# Side-chain requirements of a minibinder for a bacterial thioesterase domain-containing protein

## The target surface

The binder covers a surface of a bacterial thioesterase domain-containing protein where an N-terminal helix, the loop after it and a short strand lie beside a second helix. That second helix presents hydrophobic side chains and leads into an acidic loop. The binder is a 71-residue minibinder that meets this surface with side chains from its β-strands.

Target sequence: MNLIEQLGIQKLVLTPTGFTAQMPLGNFHAQPQGFLNGGATLAFAEVAAGMASNFLLDDKHFAVGQAVNGNHLNPTKAAGILFAQGLLLHKGGRTHVWELKFTDAREVLVAQATVTNAIVAKRYE

Starting binder sequence: MKKKKKTFKVMIEKTKDGEPIYAQKLDSNGKITELSPEEVEELLKKHPKAKALYEIKLGDRIFKIFEFEEE

Folding the sequences together gives this model.
């Protein structure tokens, strides 16, 4: 089972301005004190933005993660569900830029991230 | 030279056993609509050789994207 499978991302849904997605949290996502590991949140950001970009692209292109940055704003327990809301800031021919906000079940803003995806043409056909 | 066929894209999230959980259609104008499990099954029956453009395993779920020609 690879990293993406272990994250357990689910329910990625496109909206007119971006997407929503969820990641149920458990011991895999915990840092040593039992709070959500910030690295798991950034991995969620990159994977979810990649899925969303690939849904927007035609069969001649694919999205590759180029940059992920973020701010961990409020600690939350590695339990329950982490909710992602993505906003498509830029849809270019060579670049997609997503802003993501992460909230817990109490609607507390846990983290914010920006993901840059490079849009690459498929070649070897 | 005259063949610009319109396409639409379908995203499907499935269980590991292949049962559809939810799906969305993205049409050529960028409009998003939800598809029922029955609509997904009907669409896949009409296209038994369809291959996903994108597929990712999400633990006990699979996320797939397909592209189809409109008729």
């Amino acid at each position: 089972m690879n990293l993406i499978e272990q994250l357990g991302i689910q329910k990625l849904v496109l909206t007119p301005t971006g997407f929503t997605a969820q990641m149920p949290l458990g011991n895999f996502h915990a840092q040593p004190q039992g709070f959500l590991n910030g690295g798991a949140t950034l991995a969620f950001a990159e994977v979810a933005a990649g899925m969303a970009s690939n849904f927007l692209l035609d069969d001649k292109h694919f999205a590759v993660g180029q940059a992920v940055n973020g701010n961990h704003l409020n600690p939350t327990k590695a339990a329950g569900i982490l909710f992602a809301q993505g906003l498509l800031l830029h849809k270019g021919g060579r670049t997609h830029v997503w802003e993501l906000k992460f909230t817990d079940a109490r609607e507390v803003l846990v983290a914010q991230a920006t993901v840059t995806n490079a849009i690459v043409a498929k070649r070897y056909e | 030279m005259k063949k610009k066929k319109k396409t639409f894209k379908v995203m499907i999230e499935k269980t590991k056993d292949g049962e559809p959980i939810y799906a969305q259609k993205l049409d050529s104008n960028g409009k998003i609509t939800e598809l029922s499990p029955e609509e997904v099954e009907e669409l896949l029956k009409k296209h038994p050789k369809a291959k996903a453009l994108y597929e990712i395993k999400l633990g006990d779920r699979i996320f797939k994207i397909f592209e189809f020609e409109e008729e």

All structures and binding outcomes described here are computed, and none is measured. Each variant is made from the running best, which is initially the starting design, and is compared with it.

## Binder strand 4 and the contacts along the target strand

The first variant, K51R, replaces binder Lys51, a strand 4 residue with no persistent contact with the target. Judged against the running best, K51R confers essentially no change in predicted binding. Arg51 also finds no lasting partner, so the exchange of one positive side chain for another probably goes unnoticed by the target. The edit is not retained.

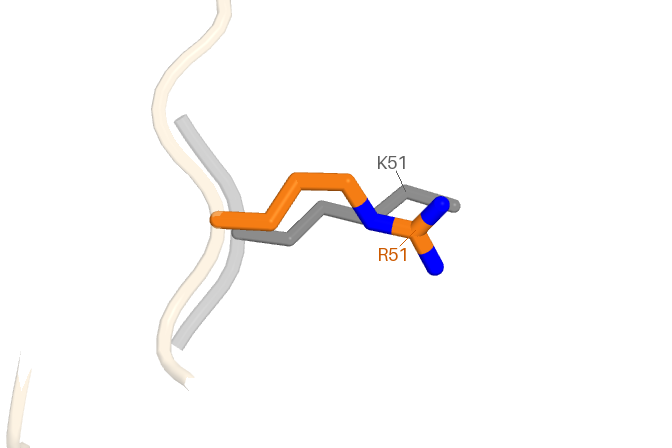
The K51R site, with the old side chain in gray and the new one in orange; target residues, blue in the close-ups, are too distant to be drawn here. Only one of the repeated predictions is pictured each time, with dashes for its possible hydrogen bonds; the discussion ignores those that don't recur across predictions.

L53Y places an aromatic ring on the same strand, where binder Leu53 rests against target Asp59. The L53Y variant brings neither gain nor loss in modelled binding and is set aside. Tyr53 hydrogen-bonds to the backbone of target Asn54 and Phe55 and lies against target Asp58 and Asp59, while its own backbone bonds to target Lys122. Among other shifts, binder Lys9 and Arg61 lose hydrogen bonds to target Phe55 and Gln10, respectively, so gains and losses may cancel.

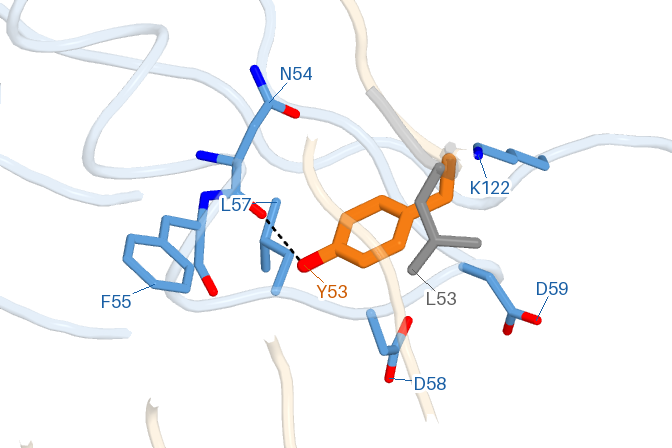
L53Y shown with target Asn54, Phe55, Leu57, Asp58, Asp59 and Lys122.

The next variant combines M11I and Q24K. Binder Met11 contacts target Phe55, and binder Gln24 sits against target Val13, Leu14 and Phe55 while hydrogen-bonding to the Leu14 backbone. Set against the running best, this variant is predicted to be a far weaker binder. No reliable bound arrangement emerges, so there are no new contacts to interpret, and the two edits cannot be separated.

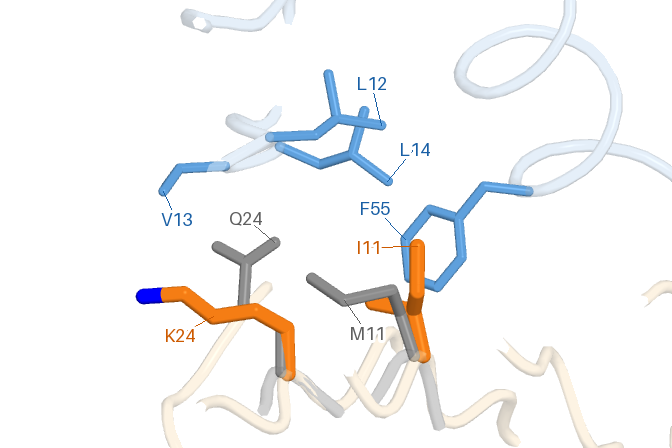
Q24K and M11I shown with target Leu12, Val13, Leu14 and Phe55.

E13D and G59S alter binder Glu13, which contacts target Gln10 and hydrogen-bonds to the backbone of target Lys11, and binder Gly59, a loop residue that grazes target Glu5. Their effect on computed binding, judged against the running best, is a large reduction. Asp13 only brushes target Lys11, Ser59 makes marginal contact with target Glu5 and Gly8, and binder Arg61 loses its hydrogen bond to target Gln10. Aspartate, a methylene shorter than glutamate, plausibly cannot reach the target backbone, although removing a flexible loop glycine may also contribute.

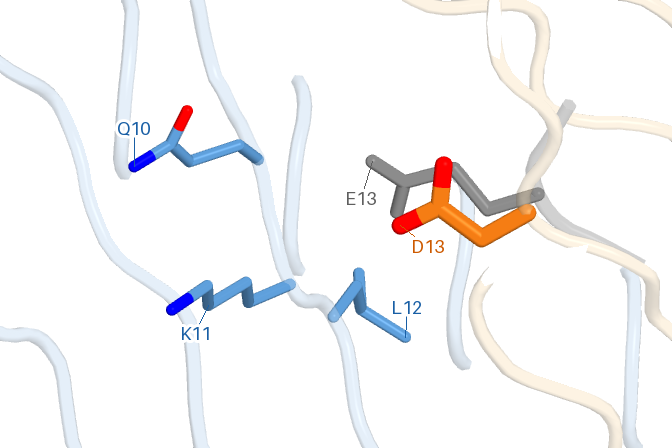
E13D shown with target Gln10, Lys11 and Leu12.

## The target's acidic loop

L53E and E67F both act near target Asp59. Binder Leu53 touches this residue, and binder Glu67 holds a like charge close to it. Judged against the running best, the pair confers improved predicted binding, and both edits are carried forward. Glu53 forms a salt bridge with target Lys122, and Phe67 lies against target Asp58 and Asp59. The gain may come from the salt bridge, from replacing a repulsive carboxylate with a packing ring, or from both. It appears even though Glu53 is itself close to the negative charge of target Asp59.

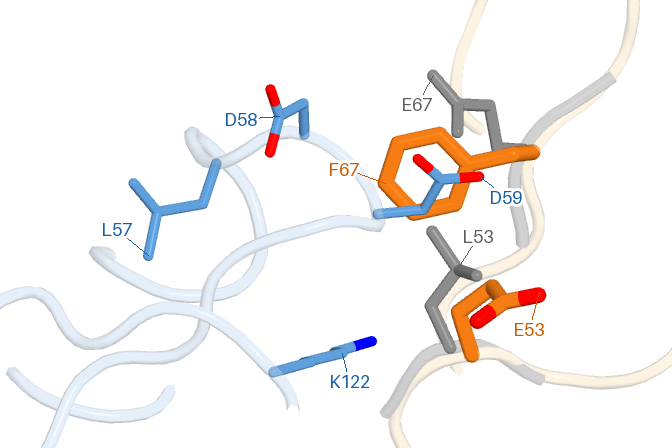
E67F and L53E shown with target Leu57, Asp58, Asp59 and Lys122.

I56V shortens binder Ile56, which contacts target Ile4 and Met51, and F67Y adds a hydroxyl to binder Phe67 beside target Asp58 and Asp59. The resulting variant shows no appreciable gain or loss in predicted binding, and neither edit is kept. Tyr67 hydrogen-bonds to the backbone of target Leu57, Val56 retains only a glancing contact with target Ile4, and the bond from binder Arg61 to target Gln10 is lost. The changes may offset each other, or each may matter little.

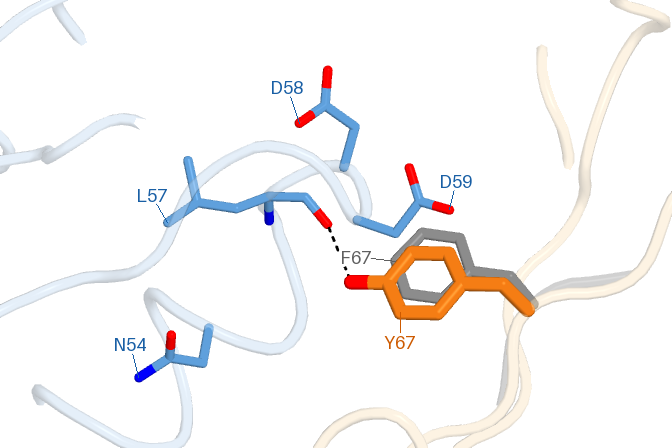
F67Y shown with target Asn54, Leu57, Asp58 and Asp59.

## The target strand and its surroundings

Q24M is paired with E53L. Binder Gln24 contacts target Val13, Leu14 and Phe55 and bonds to the Leu14 backbone, while binder Glu53 touches target Asp59 and pairs with target Lys122. Set against the running best, this variant is a much weaker binder in the prediction. Met24 contacts only target Val13, Leu53 touches target Asp59 but cannot form a salt bridge, and binder Phe67 leaves target Asp58. Polar interactions disappear at both edited sites, and either loss could be responsible.

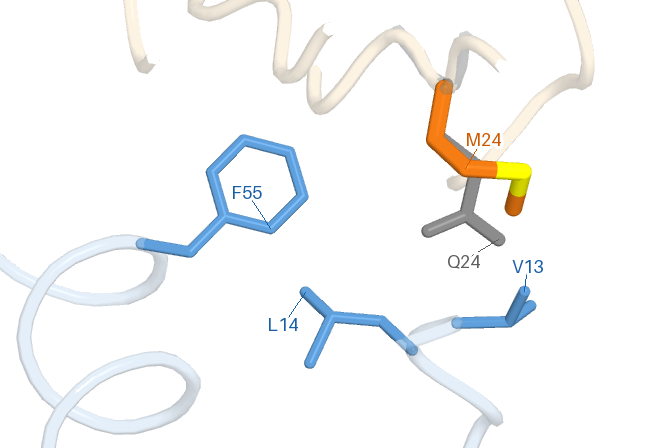
Q24M shown with target Val13, Leu14 and Phe55.

Q24L changes binder Gln24 alone, replacing the amide that bonds to the backbone of target Leu14 with a branched hydrocarbon. Its effect on modelled binding, relative to the running best, is a large reduction. The binder can no longer be placed on the target with confidence. Leucine has no side-chain donor or acceptor, which suggests that the glutamine's hydrogen bond helps to position the binder along the target strand.

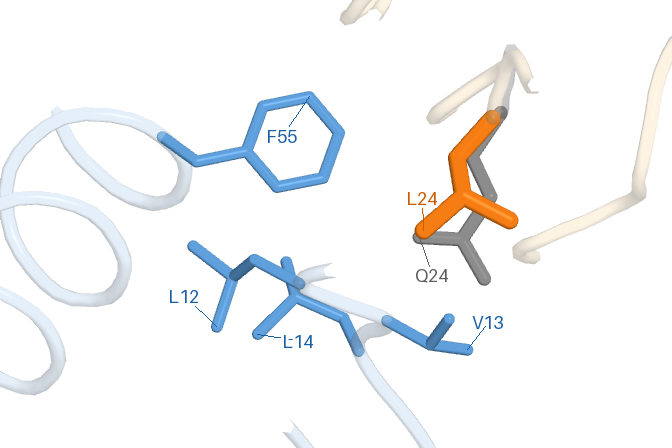
Q24L shown with target Leu12, Val13, Leu14 and Phe55.

E53F and F63I replace binder Glu53, the salt-bridge partner of target Lys122, and binder Phe63, which rests on target Leu12 and Met51. Judged against the running best, they confer greatly diminished predicted binding. Phe53 scarcely reaches target Asn54 and Lys122, and Ile63 only skims target Leu12 and Met51. The lost charge pair and the looser hydrophobic packing are both plausible causes.

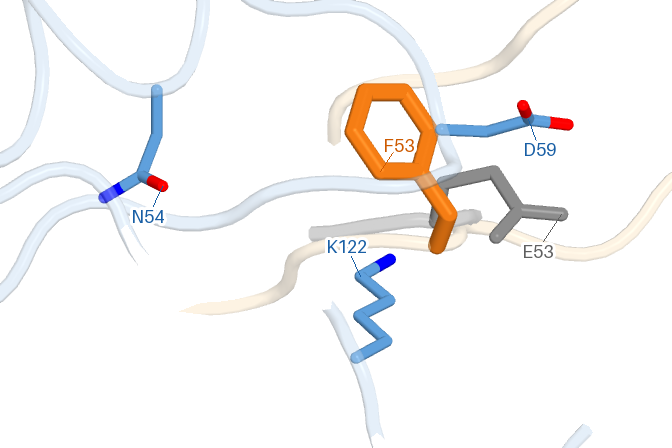
E53F shown with target Asn54, Asp59 and Lys122.

K57R changes binder Lys57, which lies against Glu5 in the target's N-terminal helix. The K57R variant is predicted to bind about as well as the running best and is not adopted. Arg57 keeps the contact and adds a salt bridge with target Glu5. A charge pair at the rim of an interface competes with water, which may explain why this one adds so little.

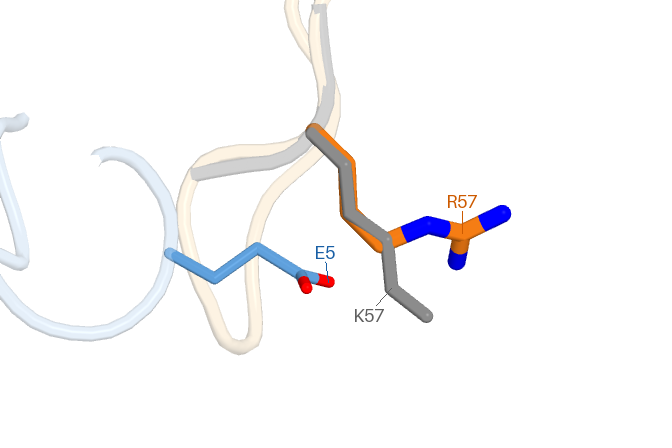
K57R shown with target Glu5.

Q24M is next combined with R61T. Binder Gln24 bonds to the backbone of target Leu14, and binder Arg61 both touches and hydrogen-bonds to target Gln10. Set against the running best, this variant is expected to be a far weaker binder. Met24 keeps the packing against target Val13, Leu14 and Phe55 without the hydrogen bond, and Thr61 merely grazes target Ile9. The result fits the idea that packing alone is insufficient at binder position 24, but R61T may share the cost.

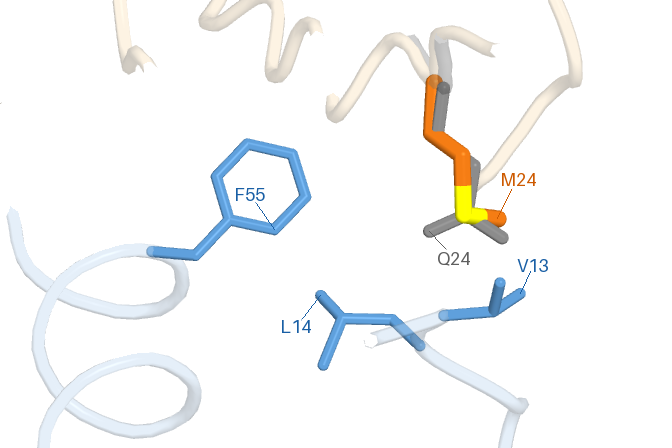
Q24M shown beside target Val13, Leu14 and Phe55.

Y22A removes the ring of binder Tyr22, which covers target Val13. The effect of Y22A on predicted binding, judged against the running best, is a steep reduction. Ala22 has no stable target contact, binder Gln24 loses its contact with target Phe55, and binder Arg61 loses its hydrogen bond to target Gln10. The ring probably buries part of the target strand and may also help to hold the neighbouring glutamine in place.

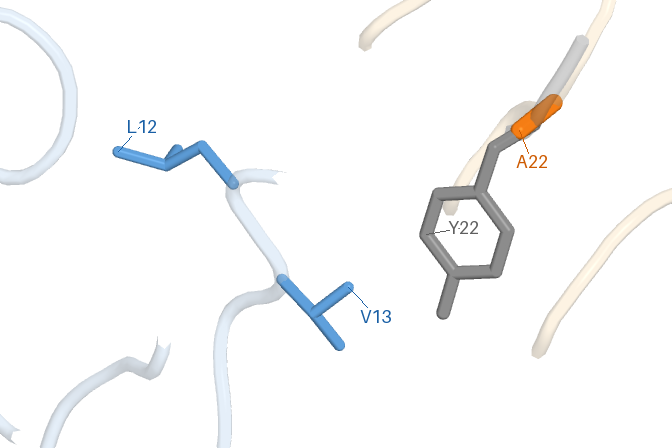
Y22A shown with target Leu12 and Val13.

## The target helices and the N-terminal loop

Y54M replaces binder Tyr54, which lies against Met51 and Asn54 in the target's second helix. Judged against the running best, Y54M confers sharply diminished binding in the computation. Binder Met54 touches target Asn54 but not target Met51. Nearby contacts also rearrange, with binder Ile56 leaving target Ile4 and binder Arg61 losing its bond to target Gln10. In this sequence background, the flexible methionine appears not to fill the space that the ring occupies.

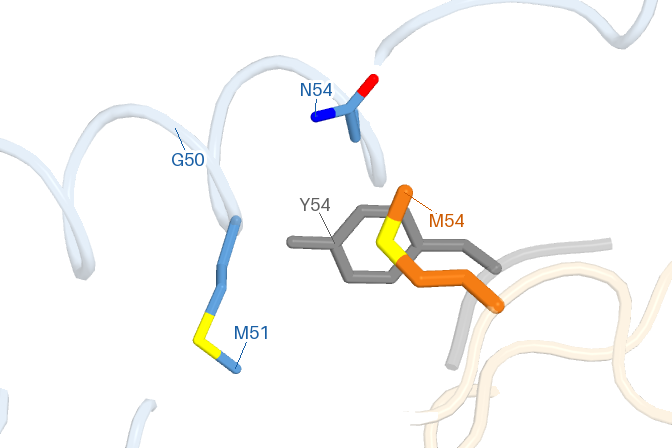
Y54M shown with target Gly50, Met51 and Asn54.

L26E and K57R alter binder Leu26, which contacts target Phe55 and Leu56, and binder Lys57, beside target Glu5. This variant is predicted to bind far worse than the running best and is dropped. It yields no dependable model of the complex. Because K57R alone is neutral in the same background, L26E is the likely cause, presumably because it puts a carboxylate against hydrophobic side chains.

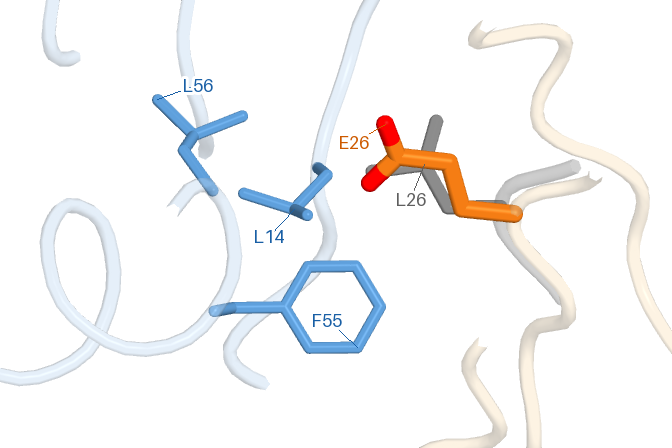
L26E shown with target Leu14, Phe55 and Leu56.

E13S is also tested together with K57R. Binder Glu13 contacts target Gln10 and bonds to the backbone of target Lys11, and binder Lys57 touches target Glu5. Set against the running best, the variant is a much weaker predicted binder. Arg57 again forms its salt bridge with target Glu5, but Ser13 makes no lasting contact, and binder Arg61 no longer packs against target Gln10. The loss points to E13S and, like the earlier aspartate variant, suggests that this position needs reach.

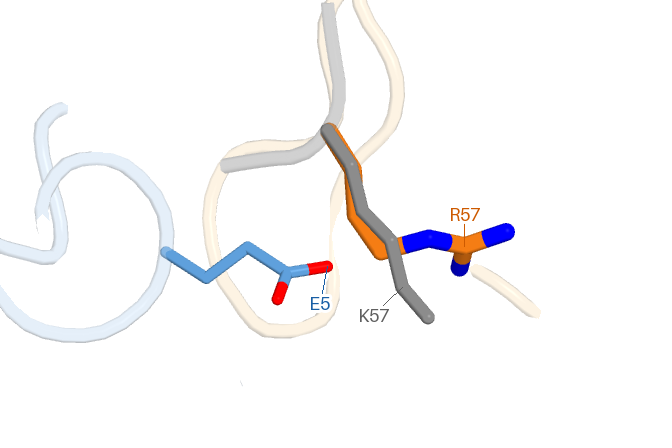
K57R shown beside target Glu5.

L58N introduces a polar amide at binder Leu58, which packs against target Ile9 and Met51. Its effect on computed binding, judged against the running best, is a large reduction. Asn58 contacts target Gly8 and Ile9 and hydrogen-bonds to the Ile9 backbone. It does not touch target Met51, and the bond from binder Arg61 to target Gln10 is lost. The new polar contact apparently does not repay the loss of nonpolar packing and the cost of burying an amide.

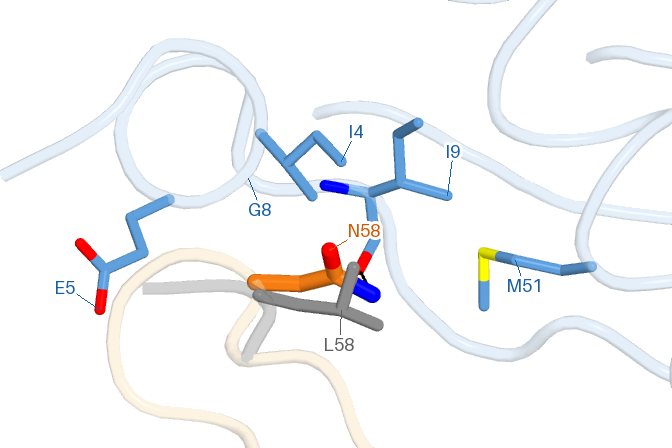
L58N shown with target Ile4, Glu5, Gly8, Ile9 and Met51.

L58T replaces the same binder leucine, against target Ile9 and Met51, with a small β-branched alcohol. Judged against the running best, L58T confers improved predicted binding and is carried forward. Thr58 hydrogen-bonds to the backbone of target Ile4, Gly8 and Ile9 and packs against Ile4 and Ile9. Among other shifts, binder Met11 gains contact with target Leu12 and binder Ile32 with target Pro16, while binder Lys57 leaves target Glu5.

Threonine gives up target Met51 just as asparagine does, so that contact is not indispensable. The likely difference is fit: threonine can satisfy backbone groups where the target's N-terminal helix ends while still offering a methyl group to the nearby isoleucines.

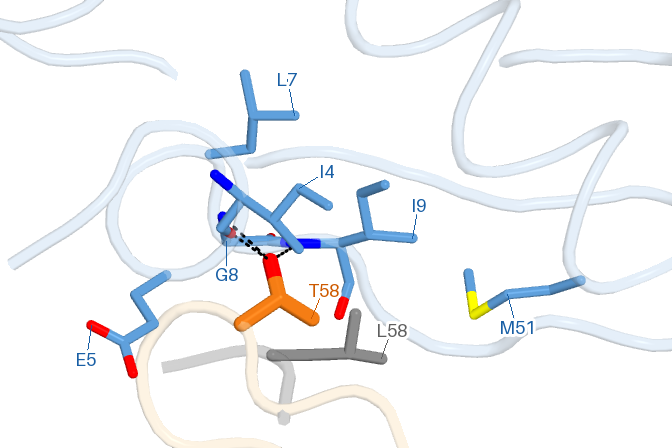
L58T shown with target Ile4, Glu5, Leu7, Gly8, Ile9 and Met51.

A52L and Y54M are made together in the design carrying Thr58. Binder Ala52 has no persistent target contact, and binder Tyr54 lies against target Met51 and Asn54. This variant is predicted to bind better than the running best, and both edits are kept. Binder Met54 now contacts both target Met51 and Asn54, while Leu52 makes no steady contact with the target. Binder Lys51 comes near the like charge of target Lys122, and binder Phe67 leaves target Asp58.

These contacts do not explain the gain. Since Y54M alone is strongly unfavourable in the earlier background, binder Leu52, Thr58 or both may change how the methionine sits, but no variant distinguishes these possibilities.

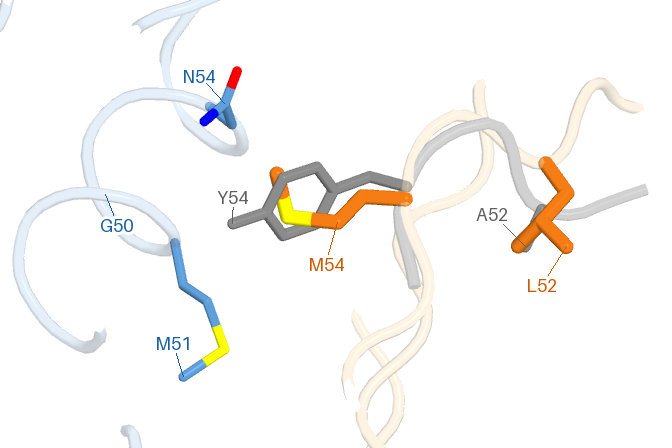
Y54M and A52L shown with target Gly50, Met51 and Asn54.

F63P replaces binder Phe63 on strand 5, which at this stage contacts target Ile9, Gln10, Leu12 and Met51. Set against the running best, the F63P variant is modelled as a far weaker binder. Pro63 retains only the contact with target Met51. Loss of the broad ring is a likely cause, and proline, which lacks a backbone NH, may also distort the strand.

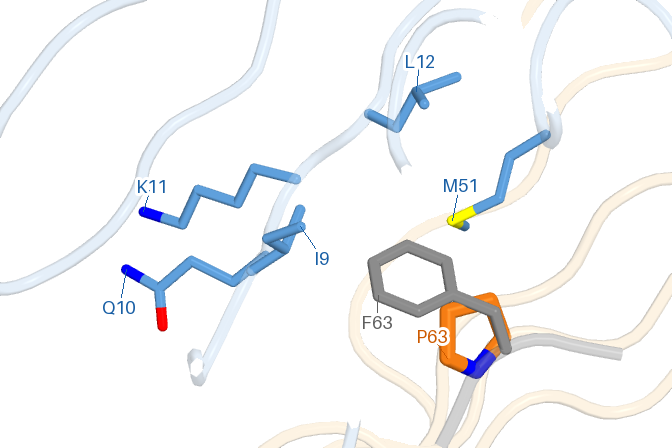
F63P shown with target Ile9, Gln10, Lys11, Leu12 and Met51.

## The interface as a whole

The overall best design carries A52L, L53E, Y54M, L58T and E67F. It is predicted to bind far better than the starting design, and its interface is modelled with confidence.

Final binder sequence: MKKKKKTFKVMIEKTKDGEPIYAQKLDSNGKITELSPEEVEELLKKHPKAKLEMEIKTGDRIFKIFFFEEE

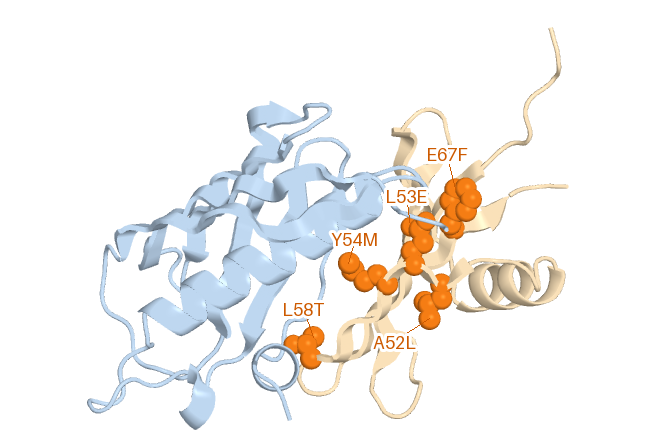
The final complex, with the target in pale blue, the binder in pale orange and the side chains that differ from the start as orange spheres.

The predictions favor a binder that pairs hydrophobic packing with side chains shaped to hydrogen-bond to the target backbone. Binder Gln24 reaches target Leu14, binder Glu13 reaches target Lys11, and binder Thr58 engages target Ile4, Gly8 and Ile9. Length and geometry appear to matter as much as polarity. The substitutions to avoid are nonpolar residues at binder position 24, shorter side chains at 13 and asparagine at 58.

For packing, the predictions favor aromatic rings at binder position 22, over target Val13, and at 63, over target Leu12 and Met51, together with a nonpolar residue at 26 against target Phe55 and Leu56. Truncation at 22, proline at 63 and a negative charge at 26 are disfavored. Binder position 54 appears to need a side chain that reaches target Met51, which methionine does only in the later background with Leu52 and Thr58. Binder Lys9, Ile32 and Ile65 also contact the target, but no edit tests them.

Near the target's acidic loop, the favored combination is binder Glu53, paired with target Lys122, and an uncharged aromatic residue at binder position 67. Additional polar contacts from binder Tyr53 or Arg57 bring no predicted benefit, so a new hydrogen bond or salt bridge in a model is not in itself a reason to keep an edit.